The starting design is a helical minibinder of 66 residues, set against a LAGLIDADG homing endonuclease domain-containing protein from Candidatus Magasanikbacteria. Every structure and binding effect here is computed, and none of these binders has been made or tested.

Target sequence: MVSCETKKSNLELSDEFVAGVISVCGTFFHTSTARTEQFGFQIKLPSENEVLLSKIRDAIGLKNRIHLVSSAKTRYVILTVRSRSDLKSKIIPFIDDRICGHKLKSYLNWKRLLIKSSAQHTI

Starting binder: SLREIIREARAAGERAETEEEAERIFSRYGKIFYEQAMMENNEDASLEADFLQAVDEVLDDIRARQ

Predicted starting complex, target first:
Amino acid sequence: MVSCETKKSNLELSDEFVAGVISVCGTFFHTSTARTEQFGFQIKLPSENEVLLSKIRDAIGLKNRIHLVSSAKTRYVILTVRSRSDLKSKIIPFIDDRICGHKLKSYLNWKRLLIKSSAQHTI
Amino acid sequence: SLREIIREARAAGERAETEEEAERIFSRYGKIFYEQAMMENNEDASLEADFLQAVDEVLDDIRARQ
Repeated sequence: MVSCETKKSNLELSDEFVAGVISVCGTFFHTSTARTEQFGFQIKLPSENEVLLSKIRDAIGLKNRIHLVSSAKTRYVILTVRSRSDLKSKIIPFIDDRICGHKLKSYLNWKRLLIKSSAQHTI
Repeated sequence: SLREIIREARAAGERAETEEEAERIFSRYGKIFYEQAMMENNEDASLEADFLQAVDEVLDDIRARQ
């Protein structure tokens, strides 16, 4: 059983708690077409987690809207980040030394591709 | 196609005069988008993100006019 002291710490989320949520629930996506390359980060949670997702957004330092969507069975809250500036200056610095678990390898590959895409020419 | 739904949603939302009107339009198109994605068995996060980006851009434009 979790103690009462642990309940109080959950009111203000630690960076490691947030990284834990991202490590399990985050999606790092990459789409490449003939002309463009698109990267993104997404967290999609059941709508009961709107406050939690808002605190996660704030901990990362993002200002993106949190969208409420309905599919046939479930209502979700979604935080999506597509800006390469935000991915490189907010997402990567936040998660890079904190991500763990089964998404670590795919995150590192996604990060490598994102950085390579951004650095194609340096003058 | 899902990209056509996104284009139609953006066009309809751009005609809205208020954030509330745009939100109603995007709620309707959201249902269409997710129903179509389910029928296609398409879980592509990038297409979902494209739809939500269109929503954000329209709402930002409306807010900027206030």

The binder's third helix lies across the target's strands. Ala45, Ser46 and Ala49 gather around target Phe29, while Leu52 and Val55 rest on target His67. Glu48, Asp50, Asp56 and Asp60 pair with the target's lysine and arginines. From the second helix, Tyr34 and Met38 reach target Val69 and Ala72. All mutations are in the binder, and each mutant is built on and compared with the template, the best design so far.

What do Leu59Trp and Asp60Tyr do? Predicted binding is greatly reduced. In the template, Leu59 packs against target Arg65 and Asp60 forms a salt bridge with it. The mutant has no reliable pose, so its contacts are unknown, but added bulk and lost charge may both suit that arginine poorly.

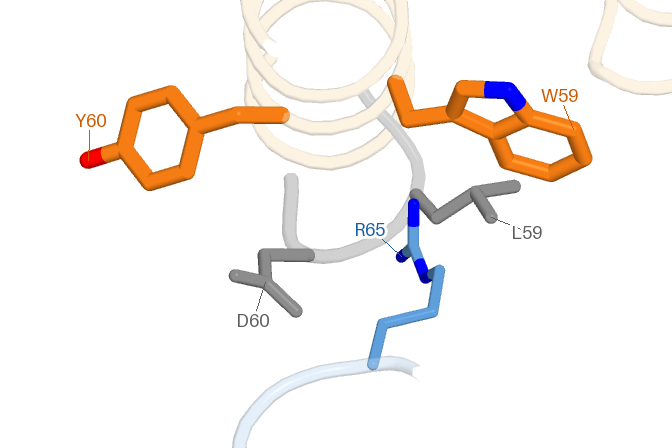
Leu59Trp and Asp60Tyr beside target Arg65, with old side chains gray, new ones orange and target residues blue. The close-ups each come from a single predicted structure, whose polar contacts are dashed; the text counts only contacts that most of the models share.

How does the Ala45Asn, Leu59Val mutant fare? Computed binding goes down. Asn45 stays on target Phe29 and adds a hydrogen bond to target Gln42, but the shorter Val59 hardly reaches target Arg65. The lost packing may outweigh the new bond.

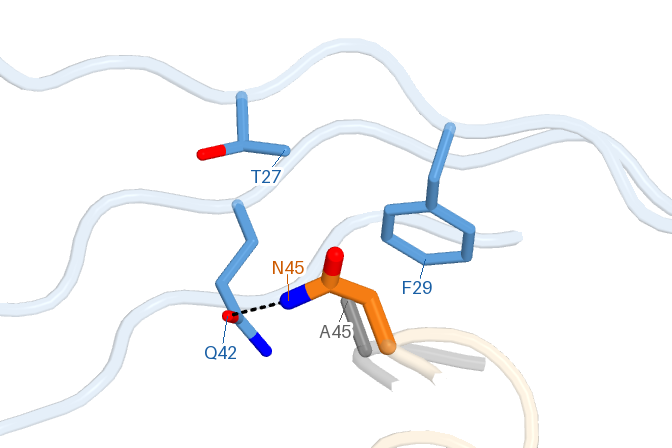
Ala45Asn with target Thr27, Phe29 and Gln42.

What follows from Ser46Gly with Gln53Tyr? Predicted binding is essentially unchanged, and the template stays. Glycine gives up serine's packing on target Phe29 and hydrogen bond to target Thr31, while Tyr53 lies against target Arg82, which glutamine only grazed. Asp50 gains a hydrogen bond to target Gln38, and Glu48 leaves target Ile78. Gains and losses may cancel.

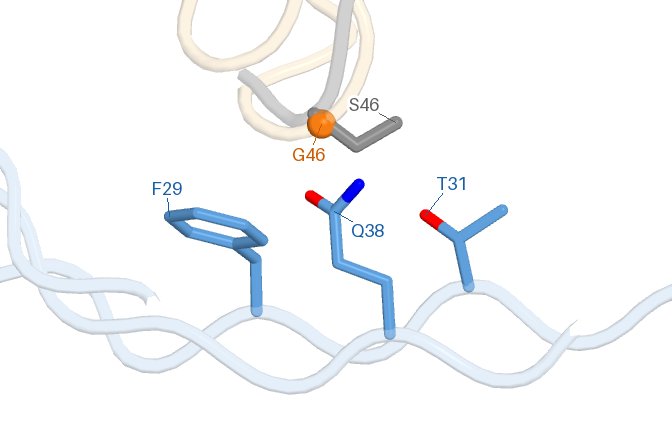
Ser46Gly with target Phe29, Thr31 and Gln38.

And Tyr34Trp together with Asp56Trp? Predicted affinity is far lower, and the mutant cannot be placed with confidence. Tyr34 ordinarily covers target Val69. Asp56 holds target Arg65 through a salt bridge and a backbone hydrogen bond, and also hydrogen-bonds to target His67. A large, uncharged tryptophan is unlikely to reproduce that network.

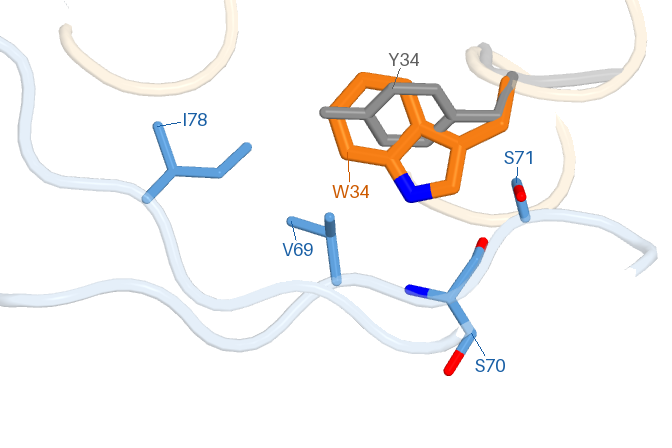
Tyr34Trp overlaid on the template's pose, near target Val69, Ser70, Ser71 and Ile78.

What happens with Asp56Glu and Leu59Met? Computed binding drops sharply, leaving no dependable pose. Both mutations keep the chemical character of residues that meet target Arg65. Glutamate is longer than aspartate and methionine more flexible than leucine, so exact geometry may matter here as well as charge.

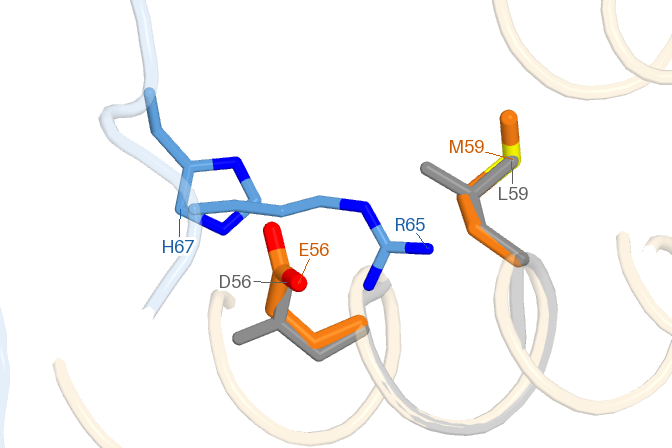
Asp56Glu and Leu59Met overlaid on the template's pose, by target Arg65 and His67.

Where do Tyr34Gln and Leu52Lys lead? Predicted binding is much reduced, and the binder's position becomes uncertain. Tyr34 packs on target Val69, and Leu52 on target His67 and Ile78. Polar replacements probably make a poor cover for this largely hydrophobic patch.

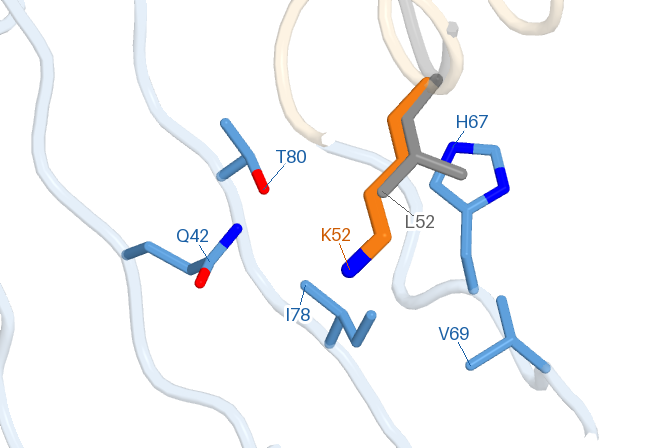
Leu52Lys overlaid on the template's pose, among target Gln42, His67, Val69, Ile78 and Thr80.

What is the effect of Val55Lys with Arg63Glu? Predicted binding is improved, and this mutant becomes the template. Lys55 rests on target His67 as valine did. Arg63 placed a positive charge near target Arg65, whereas Glu63 forms a salt bridge with it. Glu48 also gains a hydrogen bond to target Tyr76. Turning repulsion into attraction is a plausible explanation, though neither mutation is tried alone.

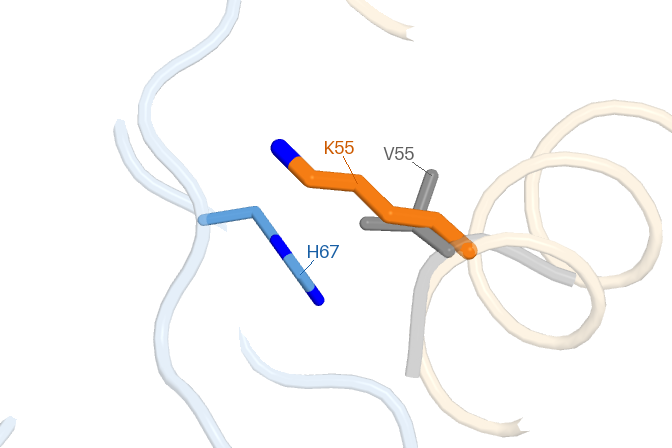
Val55Lys against target His67.

How do Asp56Asn and Glu63Gly compare with this template? Predicted affinity falls a long way, with no trustworthy pose. Both mutations remove a salt bridge partner of target Arg65. Asparagine keeps roughly the shape of aspartate without its charge, and glycine can loosen a helix, so either may contribute.

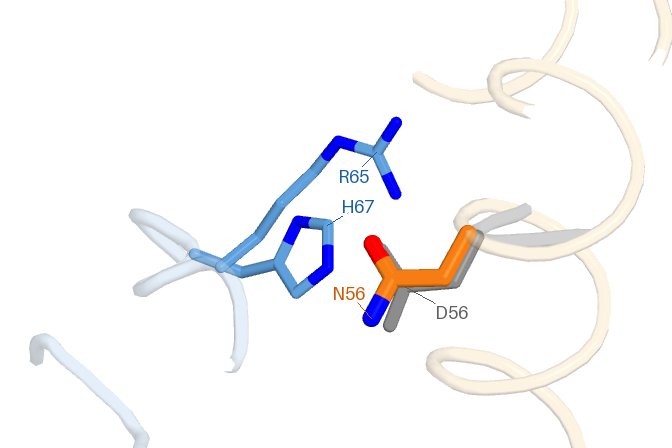
Asp56Asn overlaid on the template's pose, beside target Arg65 and His67.

What about Asp50Glu and Leu59Tyr? Computed binding goes down steeply. Tyr59 still packs against target Arg65, but Glu50 only brushes target Gln38 and Arg82, losing aspartate's salt bridge to the latter. The longer acid seems to put its charge in a less useful place.

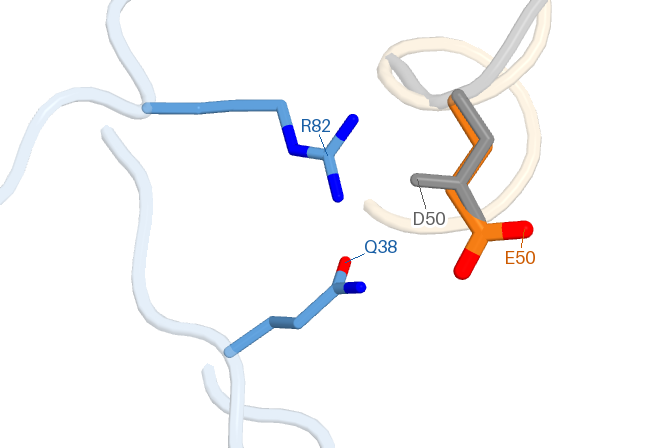
Asp50Glu with target Gln38 and Arg82.

How does the binder respond to Ala45Gly and Leu52Gln? Its predicted affinity is much lower, and its placement is unreliable. Glycine removes the methyl group that touched target Phe29, and glutamine brings an amide to where leucine met target His67 and Ile78. Both changes plausibly weaken nonpolar packing.

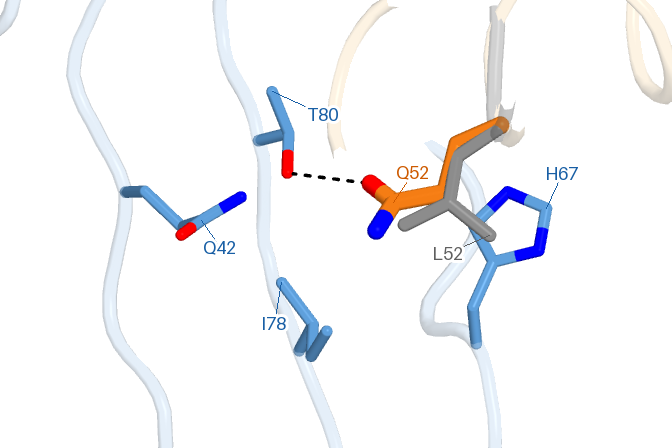
Leu52Gln with target Gln42, His67, Ile78 and Thr80.

What comes of Ala45Leu with Lys55Val? Predicted binding is reduced. Leu45 reaches target Thr27 as well as Phe29, and Val55 stays on target His67. Asp44 and Glu48 gain hydrogen bonds to target Thr31 and Gln42 respectively, but Ser46 leaves target Phe29 and Glu48 loses target Tyr76 and Ile78. The larger leucine may nudge its neighbours out of place.

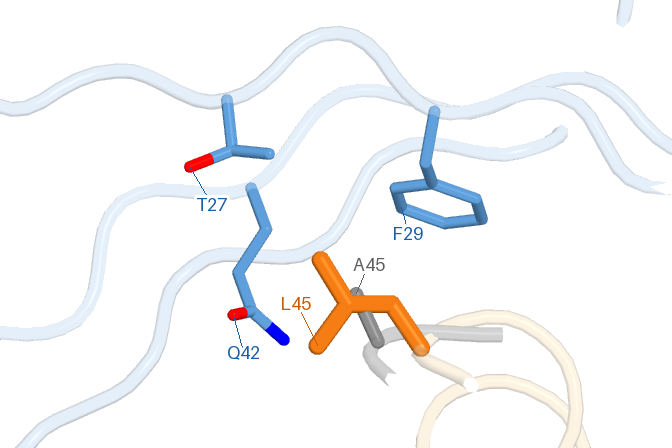
Ala45Leu with target Thr27, Phe29 and Gln42.

Which way do Ser46Ala and Asp60Asn move things? Computed binding goes down. Ala46 keeps the packing on target Phe29 but has no hydroxyl for target Thr31. Asn60 offers target Arg65 a neutral hydrogen bond in place of a salt bridge, and Glu48 switches its hydrogen bond from target Tyr76 to Gln42. Since an earlier mutant tolerates glycine at 46, the lost charge is the likelier cause.

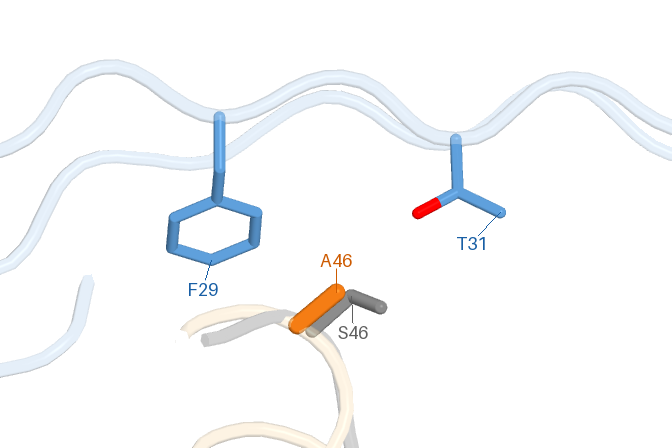
Ser46Ala with target Phe29 and Thr31.

What do Ala45Glu and Leu52Phe bring? Predicted affinity is lower. Glu45 leaves target Phe29 to pack on and hydrogen-bond with target Thr27. Phe52 keeps leucine's partners and adds target Val69. Elsewhere, Glu48, Gln53 and Lys55 make new contacts with target Gln42, Arg82 and His67 respectively. Apart from the departure from Phe29, the contacts offer little to explain the decline.

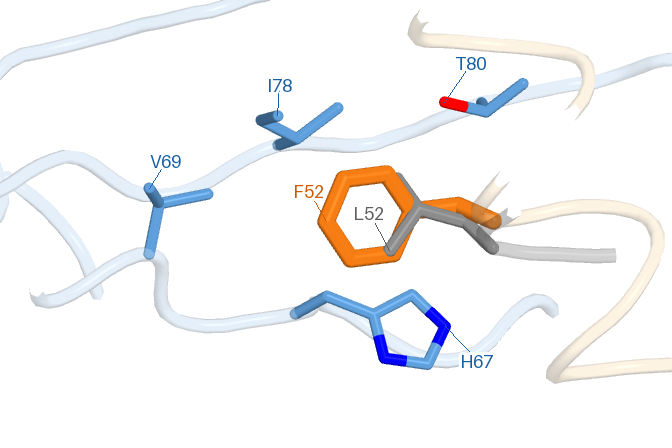
Leu52Phe with target His67, Val69, Ile78 and Thr80.

How does Tyr34Asn combine with Ala49Asp? Predicted binding is heavily reduced, and no convincing pose emerges. Asparagine removes the ring that covered target Val69. Ala49 fits against target Phe29 and Arg82, and although aspartate could attract the arginine, burying its charge beside the phenyl ring is probably costly.

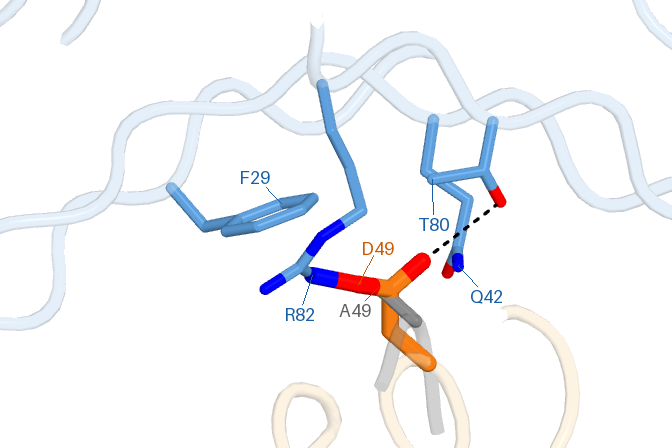
Ala49Asp with target Phe29, Gln42, Thr80 and Arg82.

What does Tyr34Trp do alongside Ser46Asp? Computed binding stays about level, so the template is kept. Trp34 covers target Ile78 as well as Val69. Asp46 retains serine's contacts and adds a salt bridge and backbone hydrogen bond to target Arg82. Glu48 trades target Tyr76 and Ile78 for Gln42, Lys55 hydrogen-bonds to target His67, and Ala49 loses target Arg82. Tryptophan appears tolerable at 34, which points to Asp56Trp as the main problem in their earlier pairing.

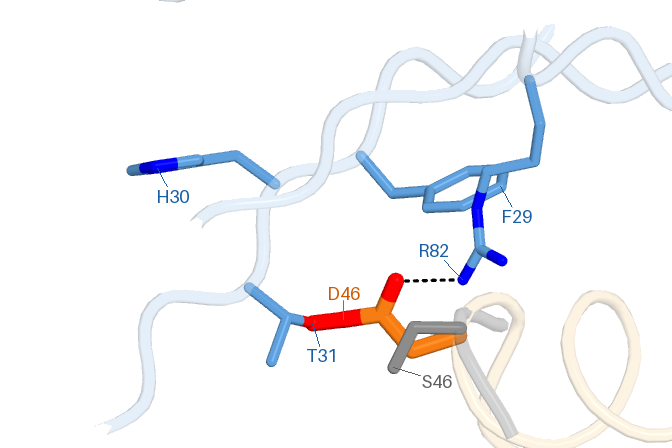
Ser46Asp with target Phe29, His30, Thr31 and Arg82.

What is the result of Met38Glu and Ala45Pro? Predicted affinity is higher, and this mutant takes over as the template. Met38 had only a glancing contact with target Ala72 by this stage, whereas Glu38 hydrogen-bonds to Ser71 in that target loop. Pro45 packs on target Phe29 as alanine did, and its rigid ring may steady the start of the third helix. Either mutation, or both, could be responsible.

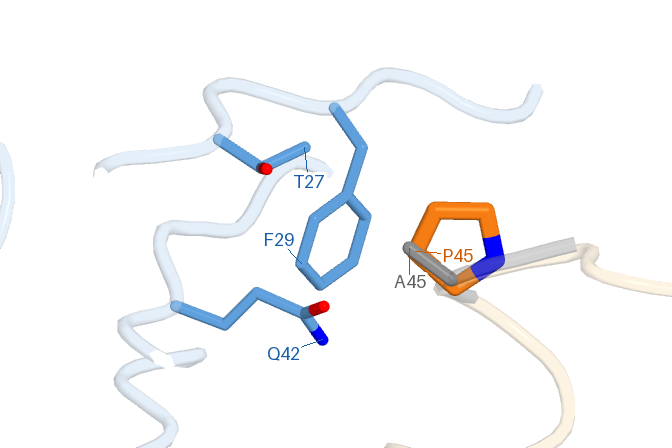
Ala45Pro with target Thr27, Phe29 and Gln42.

How does the Pro45Ala, Lys55Thr mutant behave? Computed binding goes down markedly. Ala45 and Thr55 still meet target Phe29 and His67 respectively, and Glu48 loses its hydrogen bond to target Tyr76. Such modest contact changes do not explain so large a drop. Losing proline's rigidity, or placing threonine in a helix it tends to destabilize, may play a part.

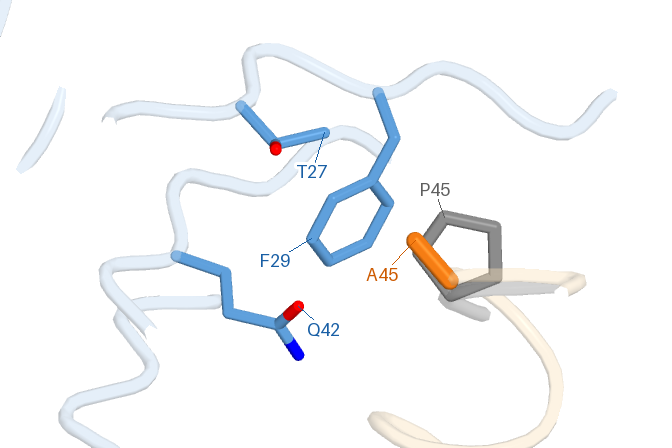
Pro45Ala with target Thr27, Phe29 and Gln42.

The best design overall carries Met38Glu, Ala45Pro, Val55Lys and Arg63Glu. Its predicted binding is greatly improved over the start, and its interface is modelled with confidence.

Final binder: SLREIIREARAAGERAETEEEAERIFSRYGKIFYEQAEMENNEDPSLEADFLQAKDEVLDDIEARQ

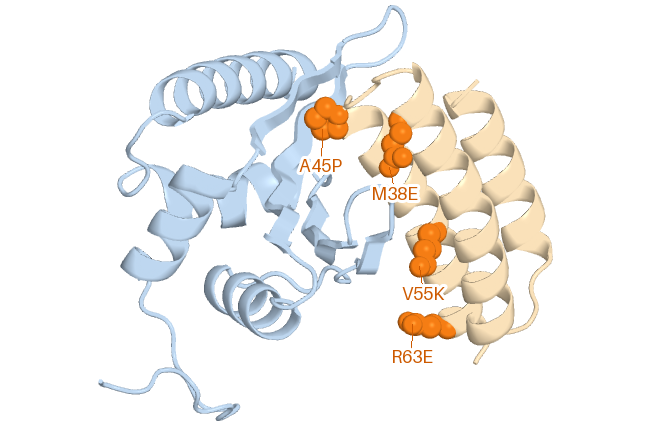
The whole final complex, with the target pale blue, the binder pale orange and side chains that differ from the start as orange spheres.

For this target, the predictions favor a helix that brings acids to the basic residues and compact nonpolar groups to the strands. Around target Arg65, they favor Asp56, Asp60 and Glu63, with Leu59 packed alongside. Asp50 pairs with target Arg82, and Glu48 engages target Lys44, Tyr76 and Ile78. Target Phe29 is best met by Pro45 and a small Ala49, with Ser46 bonding to neighbouring Thr31, although position 46 tolerates some variety. Leu52 and Lys55 suit target His67, an aromatic residue at 34 suits target Val69, and Glu38 supplies a partner for target Ser71.

Because the mutations come in pairs, these preferences remain inferences. The predictions argue against lengthening Asp50 or Asp56, removing acids or keeping a positive charge near target Arg65, and replacing Leu59. They also disfavor glutamine or asparagine at 34, polar groups at 49 or 52, and long side chains at 45. Extra contacts alone do not reliably raise predicted affinity, so keeping the existing charge pairs and close packing comes first.